User: The target is the ascorbate-specific PTS system EIIA component from Entomoplasmatales: MQIFKEELIQFNKKATDWKNAIKIASKPLLKNGYINENFVPNLISETKRLGPYYILAPNLALGHISPDGSCLKEGLSLLFLEQVVPFKNDGTGDVKFLFILSTTDQDSHLNLLKELALAFGNSDFYKEFYNVKNYADIKKLVEKHLKVKK

The starting minibinder is: MLRELELIFKLIEIVLRRIPEDESRDLRRELRRMRREARRHADDPEVLRRLQARADDLFDEVAEAYEEYERRARQ

Predicted complex (target, then binder):
């Protein structure tokens, strides 16, 4: 699945706060040329202005911004946080699985979003995602829950 | 069940934001209707199952609308 590219996934990371979590989660996208240096400050600014609207479900977030030139190609990174990180002060915004989405004006991003919906719309996959420790575990979960048997 | 459905609704909304409102008005109305129905029947698994199936269909409809919009914008 395109949402689980090994070079864009980080495991067992600690973040000091939500801003630091965004920085850490975005590093593989920056390193691999998906975003430029403006992306992280812009996402942090948008989160301060609008709140963390991109929390999709308990512990699951999809950080993204409107196209602003900082996204150079379509991609999705994933950060597994060792401890949950609060994105809100009221306990309703804890994040353990932080996806960061890079999109351009020219891409559809529909394949990545459909893959997210397929994976996390499956409640067994969602529950078992909490036990993932490495990329091999992700491959097993995808094979177990998301592949159609022939 | 309500949580997985709300996740799908949020993903649909992400795609809809890329389409001009005047070209997605019916789709936006349908999403709002489905979100209201899901919250109204949060304790009814049969209603939520029907809504999940409809939400999958709506995702495909929104995807097709976006692809058509982008194709026209490029021509």
């Amino acid at each position: 699945m395109q949402i689980f590219k090994e070079e864009l996934i980080q495991f067992n990371k600690k973040a000091t706060d939500w801003k630091n979590a965004i920085k850490i989660a975005s590093k593989p996208l920056l390193k691999n040329g998906y975003i430029n240096e403006n992306f992280v400050p812009n996402l942090i600014s948008e989160t301060k202005r609008l709140g963390p609207y991109y929390i999709l479900a308990p512990n699951l977030a999809l950080g993204h911004i409107s196209p602003d030139g900082s996204c150079l190609k379509e991609g999705l990174s994933l950060l597994f946080l060792e401890q949950v990180v609060p994105f809100k002060n009221d306990g309703t915004g804890d994040v353990k699985f932080l996806f960061i989405l890079s999109t351009t004006d020219q891409d559809s991003h529909l394949n990545l979003l459909k893959e997210l919906a397929l994976a996390f719309g499956n409640s067994d996959f969602y529950k078992e995602f909490y036990n993932v420790k490495n990329y091999a575990d992700i491959k097993k979960l995808v094979e177990k829950h998301l592949k159609v048997k022939k | 069940m309500l949580r997985e459905l709300e996740l799908i609704f949020k993903l649909i909304e992400i795609v809809l934001r890329r389409i001009p409102e005047d070209e997605s008005r019916d789709l936006r109305r349908e999403l709002r209707r489905m979100r209201r129905e899901a919250r109204r029947h949060a304790d009814d698994p049969e209603v939520l199952r029907r809504l999940q199936a409809r939400a999958d269909d709506l995702f495909d409809e929104v995807a097709e609308a976006y692809e058509e919009y982008e194709r026209r914008a490029r021509q």

Where do they meet?

Advisor: Binder helices 1 and 3 cover a hydrophobic target patch that includes L56, L110, L113, L116 and A117, bordered by polar groups such as H64, D107 and K114. All structures and effects on binding here are computed predictions, not measurements.

User: The first variant has R3A and E70H. Binder R3 rests on target P58, while E70 grazes target D105 and Q106. Is it predicted to bind more tightly than the start?

Advisor: Yes, more tightly. Neither new residue holds a steady contact, but binder Q52 gains a hydrogen bond to the target's G121 backbone, and binder R18 reaches target P67. Binder A63 leaves target L110. The benefit may be indirect, and neither mutation can be credited alone. This becomes the template, the best design so far, on which variants are built.

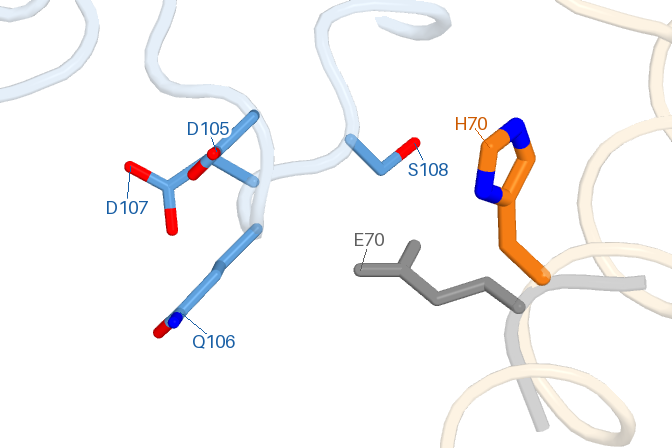
E70H near target D105, Q106 and D107, with the old side chain gray, the new one orange and target residues blue. Each close-up shows one of several predicted models, with close polar atoms joined by dashes; some don't hold up in repeat predictions, and the text doesn't count them.

User: Binder L7 touches target L56, A57 and F120. Tell me whether L7V leaves predicted binding better or worse than the template's.

Advisor: Better. V7 keeps only target L56, and binder L11 loses that partner, while binder E4 gains target Y126. These contacts don't readily explain the gain. L7V joins the template.

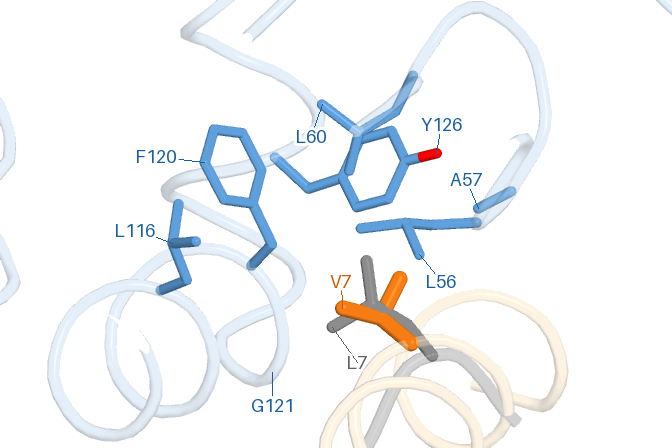
L7V among target L56, A57 and F120.

User: Binder E4 lies against target F120, G121, S123 and Y126, and D60 forms a salt bridge with target K114. Would E4Y with D60R help or hurt the modelled interaction?

Advisor: Hurt, badly. Y4 retains only target G121, the salt bridge disappears, and binder I8 and Q52 lose G121. Arginine probably suits a neighboring lysine poorly, though either mutation could be responsible.

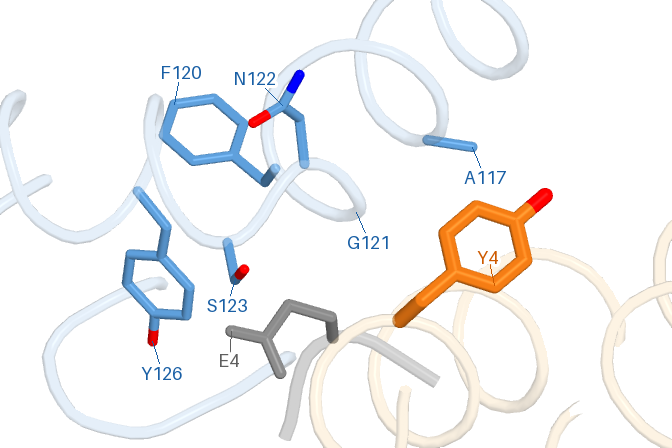
E4Y beside target F120, G121, S123 and Y126.

User: Binder R74 forms a salt bridge with target D107. Does R74E reduce predicted affinity?

Advisor: No, it leaves it about as is. E74 merely brushes target Q106, so that bridge seems dispensable. The template keeps R74.

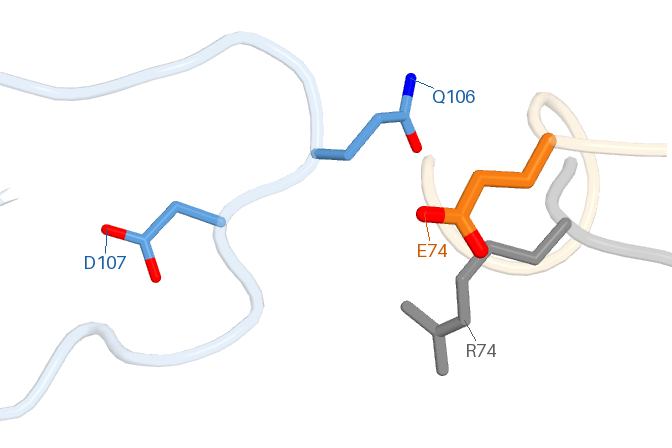
R74E near target Q106 and D107.

User: Binder K10 hydrogen-bonds to the target's I55 backbone and touches L56. Is the K10Y variant expected to bind more tightly than the template?

Advisor: No, about as tightly. Y10 contacts target Y53, L56 and H64, hydrogen-bonding to H64 and the Y53 backbone. The new bonds may only compensate for the old one. K10 stays.

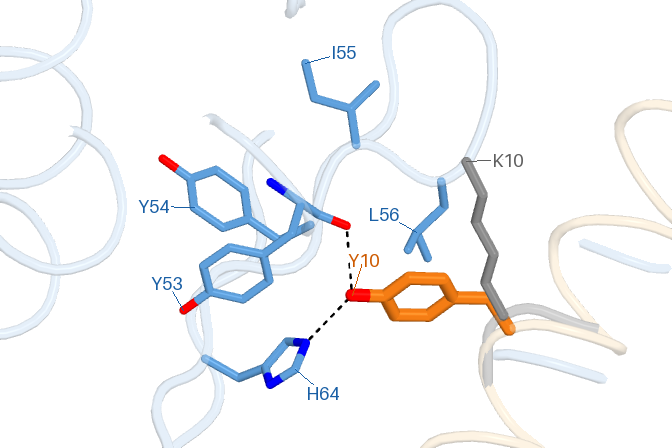
K10Y with target Y53, I55, L56 and H64.

User: Binder L11 sits on target L116 and A117, V15 on target L110, and D60 pairs with target K114. Do L11M, V15I and D60H leave computed binding better or worse?

Advisor: Worse. M11 adds target L56, L62 and L113, and I15 also reaches L113, but H60 has no stable partner and binder V7 loses target L56. The broken salt bridge may outweigh the added packing.

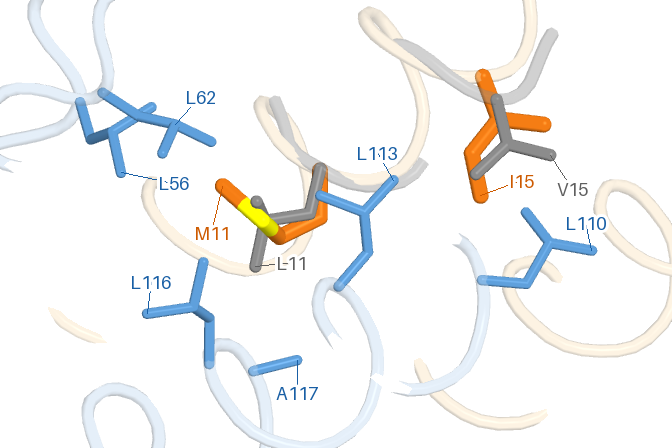
L11M and V15I against target L110, L113, L116 and A117.

User: Would K10D, replacing the lysine at target I55 and L56, help or hurt in the prediction?

Advisor: Neither, really. D10 keeps target L56 without the backbone bond, and binder V7 gains target L60. Positive charge appears unnecessary here. The template is unchanged.

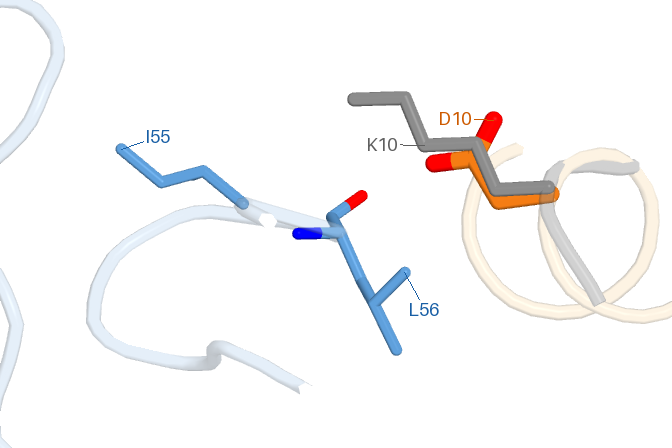
K10D beside target I55 and L56.

User: Binder I14 nestles against target H64 and L113. Does I14L reduce expected affinity?

Advisor: No, it stays about level. L14 holds only target H64, but a similarly sized aliphatic side chain seems sufficient. I14 remains.

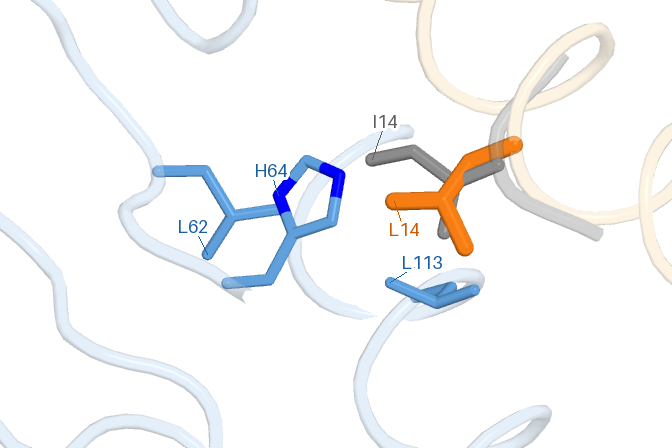
I14L near target L62, H64 and L113.

User: Next come E4D, I14V and V15I. The original residues touch the target at F120, G121, S123 and Y126, at H64 and L113, and at L110, respectively. Is tighter binding predicted?

Advisor: No, weaker. V14 keeps both partners and I15 adds target L113, but D4 loses target F120 and Y126. Aspartate's shorter reach is a plausible cause, though it isn't isolated.

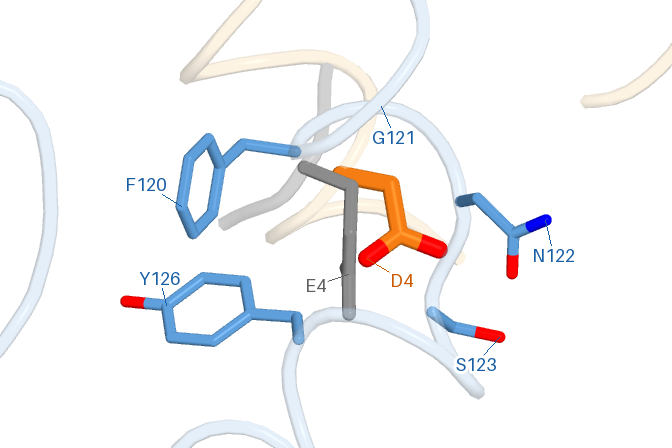
E4D with target F120, G121, S123 and Y126.

User: Binder K10 meets target I55 and L56, and Y66 leans on target L110. Is modelled binding better or worse with K10Y and Y66N?

Advisor: Neither; it looks about equal. Y10 again bonds to target Y53 and H64, while N66 scarcely reaches target L110. The ring at 66 may contribute little in this template, or Y10 may offset its loss. Neither mutation is kept.

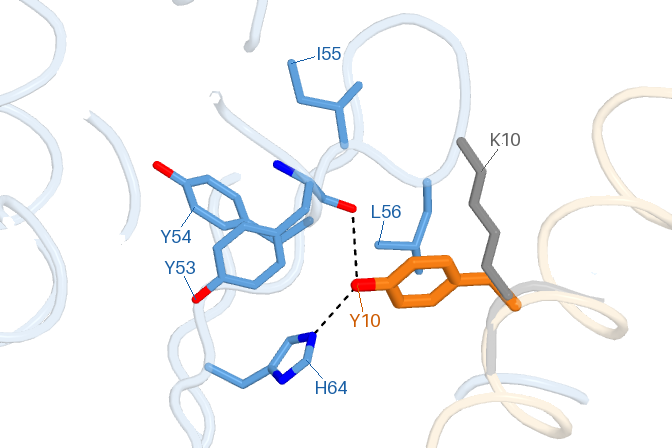
K10Y near target Y53, L56 and H64.

User: Would D60L alone, replacing the partner of target K114, help or hurt the predicted interaction?

Advisor: Hurt. L60 finds no lasting contact, binder Q52 loses its bond to target G121, and binder F59 loses target A117. All three variants replacing D60 fare worse, suggesting that the salt bridge matters.

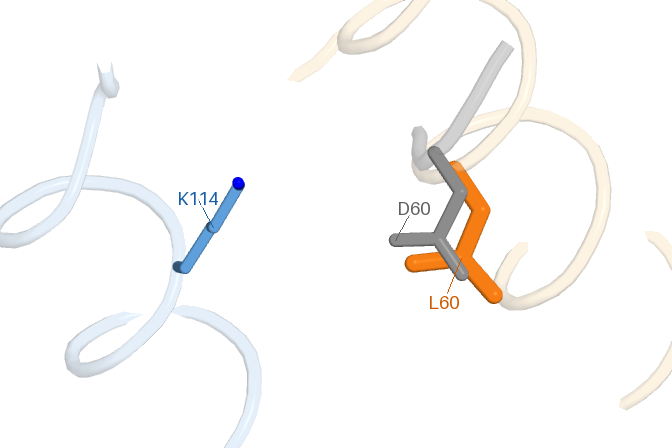
D60L beside target K114.

User: Does K10W, again replacing the lysine at target I55 and L56, reduce computed affinity?

Advisor: Yes, sharply. W10 touches only target L56, and binder R74 gains target Q106. Since D10 loses the same backbone bond harmlessly, the contacts don't explain this. Perhaps the indole is too bulky where tyrosine still fits.

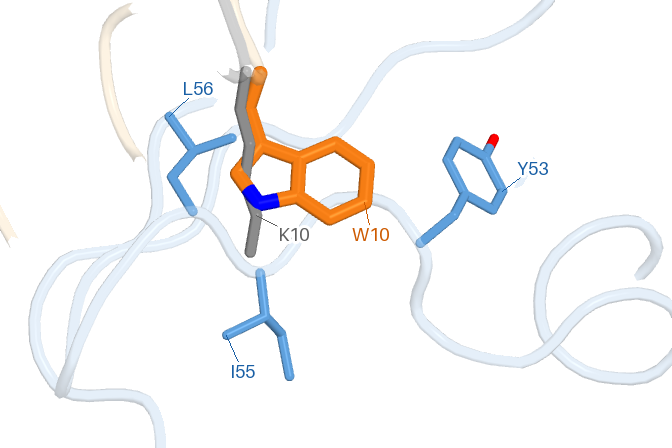
K10W with target Y53, I55 and L56.

User: Binder I8 touches target G121, F59 covers target L113, K114 and A117, and Y66 meets target L110. Is the I8H, F59W, Y66D variant predicted to bind more tightly?

Advisor: No, far less tightly. H8 shifts to target A117, which W59 no longer reaches, and binder Q52 loses its backbone bond. D66 keeps target L110 but sits near the negative D107. Repulsion and disturbed packing could both contribute.

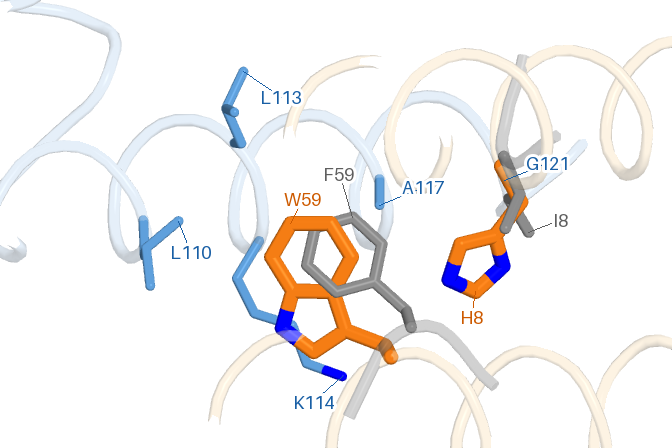
F59W and I8H near target L113, K114, A117 and G121.

User: Tell me whether I8M, changing the residue against target G121, leaves expected binding better or worse.

Advisor: Worse. M8 also moves to target A117, while binder F59 loses A117 and binder Q52 loses target G121. Isoleucine's compact, branched shape may accommodate these neighbors better than methionine or histidine does.

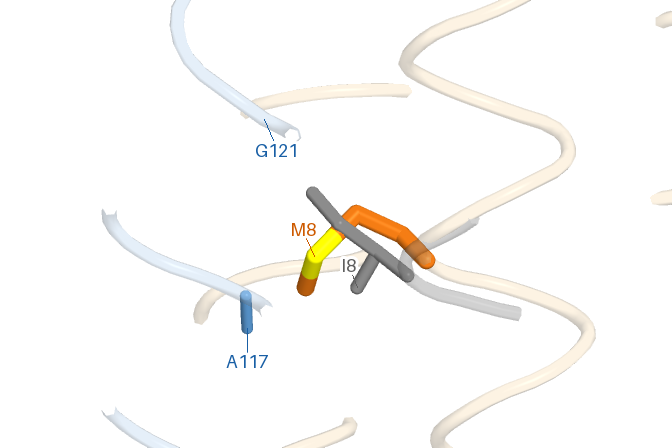
I8M beside target A117 and G121.

User: Binder A3 skims target A57 and P58, and E67 contacts target L110. Would A3W with E67Y help or hurt modelled binding?

Advisor: Hurt. W3 lies against target P58 and Y126, and Y67 against target D107 and L110. Both add contact, so the cause is unclear.

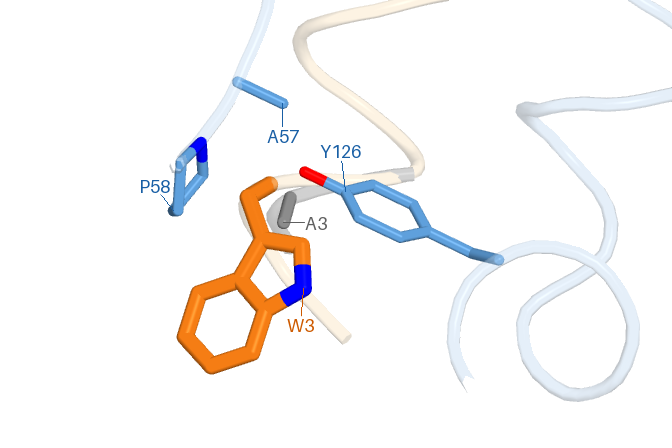
A3W near target A57, P58 and Y126.

User: Binder I14 touches target H64 and L113, R18 touches target P67 and hydrogen-bonds to T103, and Y66 meets target L110. Do I14Y, R18F and Y66E reduce predicted affinity?

Advisor: Yes, they reduce it. Y14 adds target L101 and H109, F18 trades its partners for H109, and E66 hardly engages the target. Binder F59 loses target A117. Losing arginine's hydrogen bond may be part of the cost.

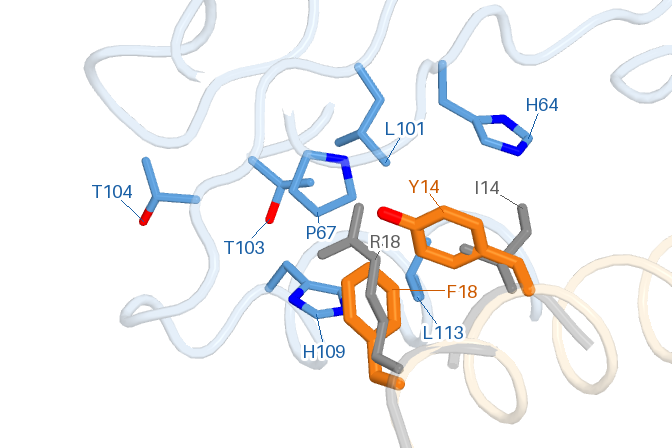
I14Y and R18F among target H64, P67, T103 and H109.

User: Binder E6 grazes target L56, R17 grazes target H64 and S66, and E67 rests on target L110. Is the E6Q, R17S, E67L variant expected to bind more tightly?

Advisor: Yes, far more tightly. Q6 stays marginal and S17 has no steady partner, while L67 contacts target D107 and L110. Binder R18 and Y66 gain hydrogen bonds to the target backbone at I65 and Q106, respectively, although binder I8 and F59 lose target G121 and A117. Leucine may suit L110 while removing a negative charge near D107, but its share can't be separated. All three enter the template.

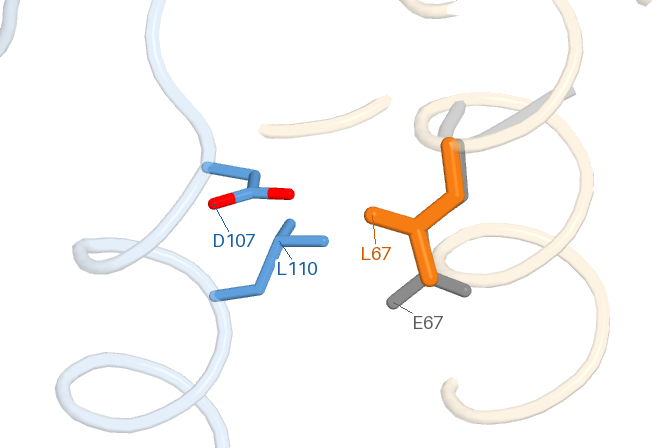
E67L against target D107 and L110.

User: Binder Y66 now contacts target Q106, D107, H109 and L110, hydrogen-bonding to H109 and the Q106 backbone. Does Y66F leave predicted binding better or worse?

Advisor: Much worse. F66 keeps most of the packing but, lacking the hydroxyl, loses both bonds. Binder R18 swaps its bonds to target I65 and T103 for the T104 backbone, and binder A63 leaves target L110. The hydroxyl appears to anchor this template. Y66N may be tolerated in the earlier one because those bonds are absent there.

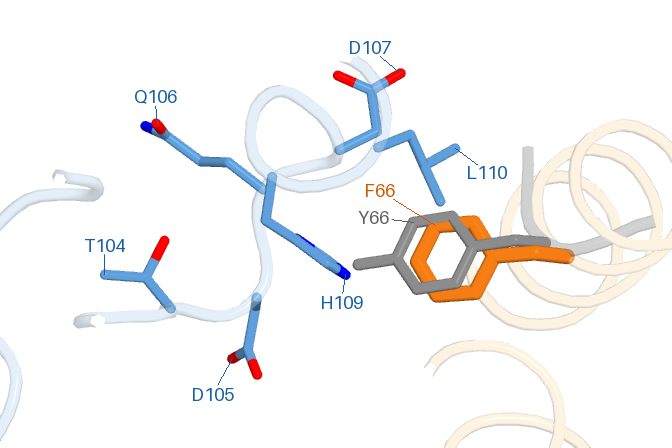
Y66F with target Q106, D107, H109 and L110.

User: Which design is best overall, and what does this target want?

Advisor: The best carries R3A, E6Q, L7V, R17S, E67L and E70H, and is predicted to bind far better than the start, with a confidently modelled interface: MLAELQVIFKLIEIVLSRIPEDESRDLRRELRRMRREARRHADDPEVLRRLQARADDLFDEVAEAYLEYHRRARQ

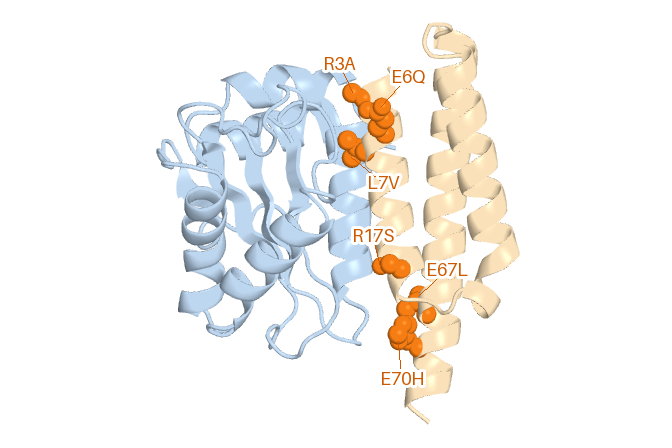
The final complex, with the target pale blue, the binder pale orange and side chains that differ from the start as orange spheres.

The predictions favor a hydrophobic center of moderately sized side chains. Binder V7 meets target L56 and F120, L11 meets target L116 and A117, and I14 meets target L62 and H64. Binder V15, A63 and L67 surround target L110, while the binder's aromatic F59 covers target L113 and K114.

Around that center, they favor well-placed polar groups on the binder: a long glutamate at 4 reaching target S123 and Y126, arginine at 18 bonding to target I65 and T103, glutamine at 52 bonding to target G121, aspartate at 60 facing target K114, and tyrosine at 66 bonding to target Q106 and H109.

Binder position 10 accepts lysine, tyrosine or aspartate, and 14 accepts leucine. The predictions disfavor tryptophan at 10, methionine at 8, losing the charge at 60 or the hydroxyl at 66, and possibly acidic residues at 66 and 67 near target D107. Larger side chains that simply add contacts bring no reliable predicted gain.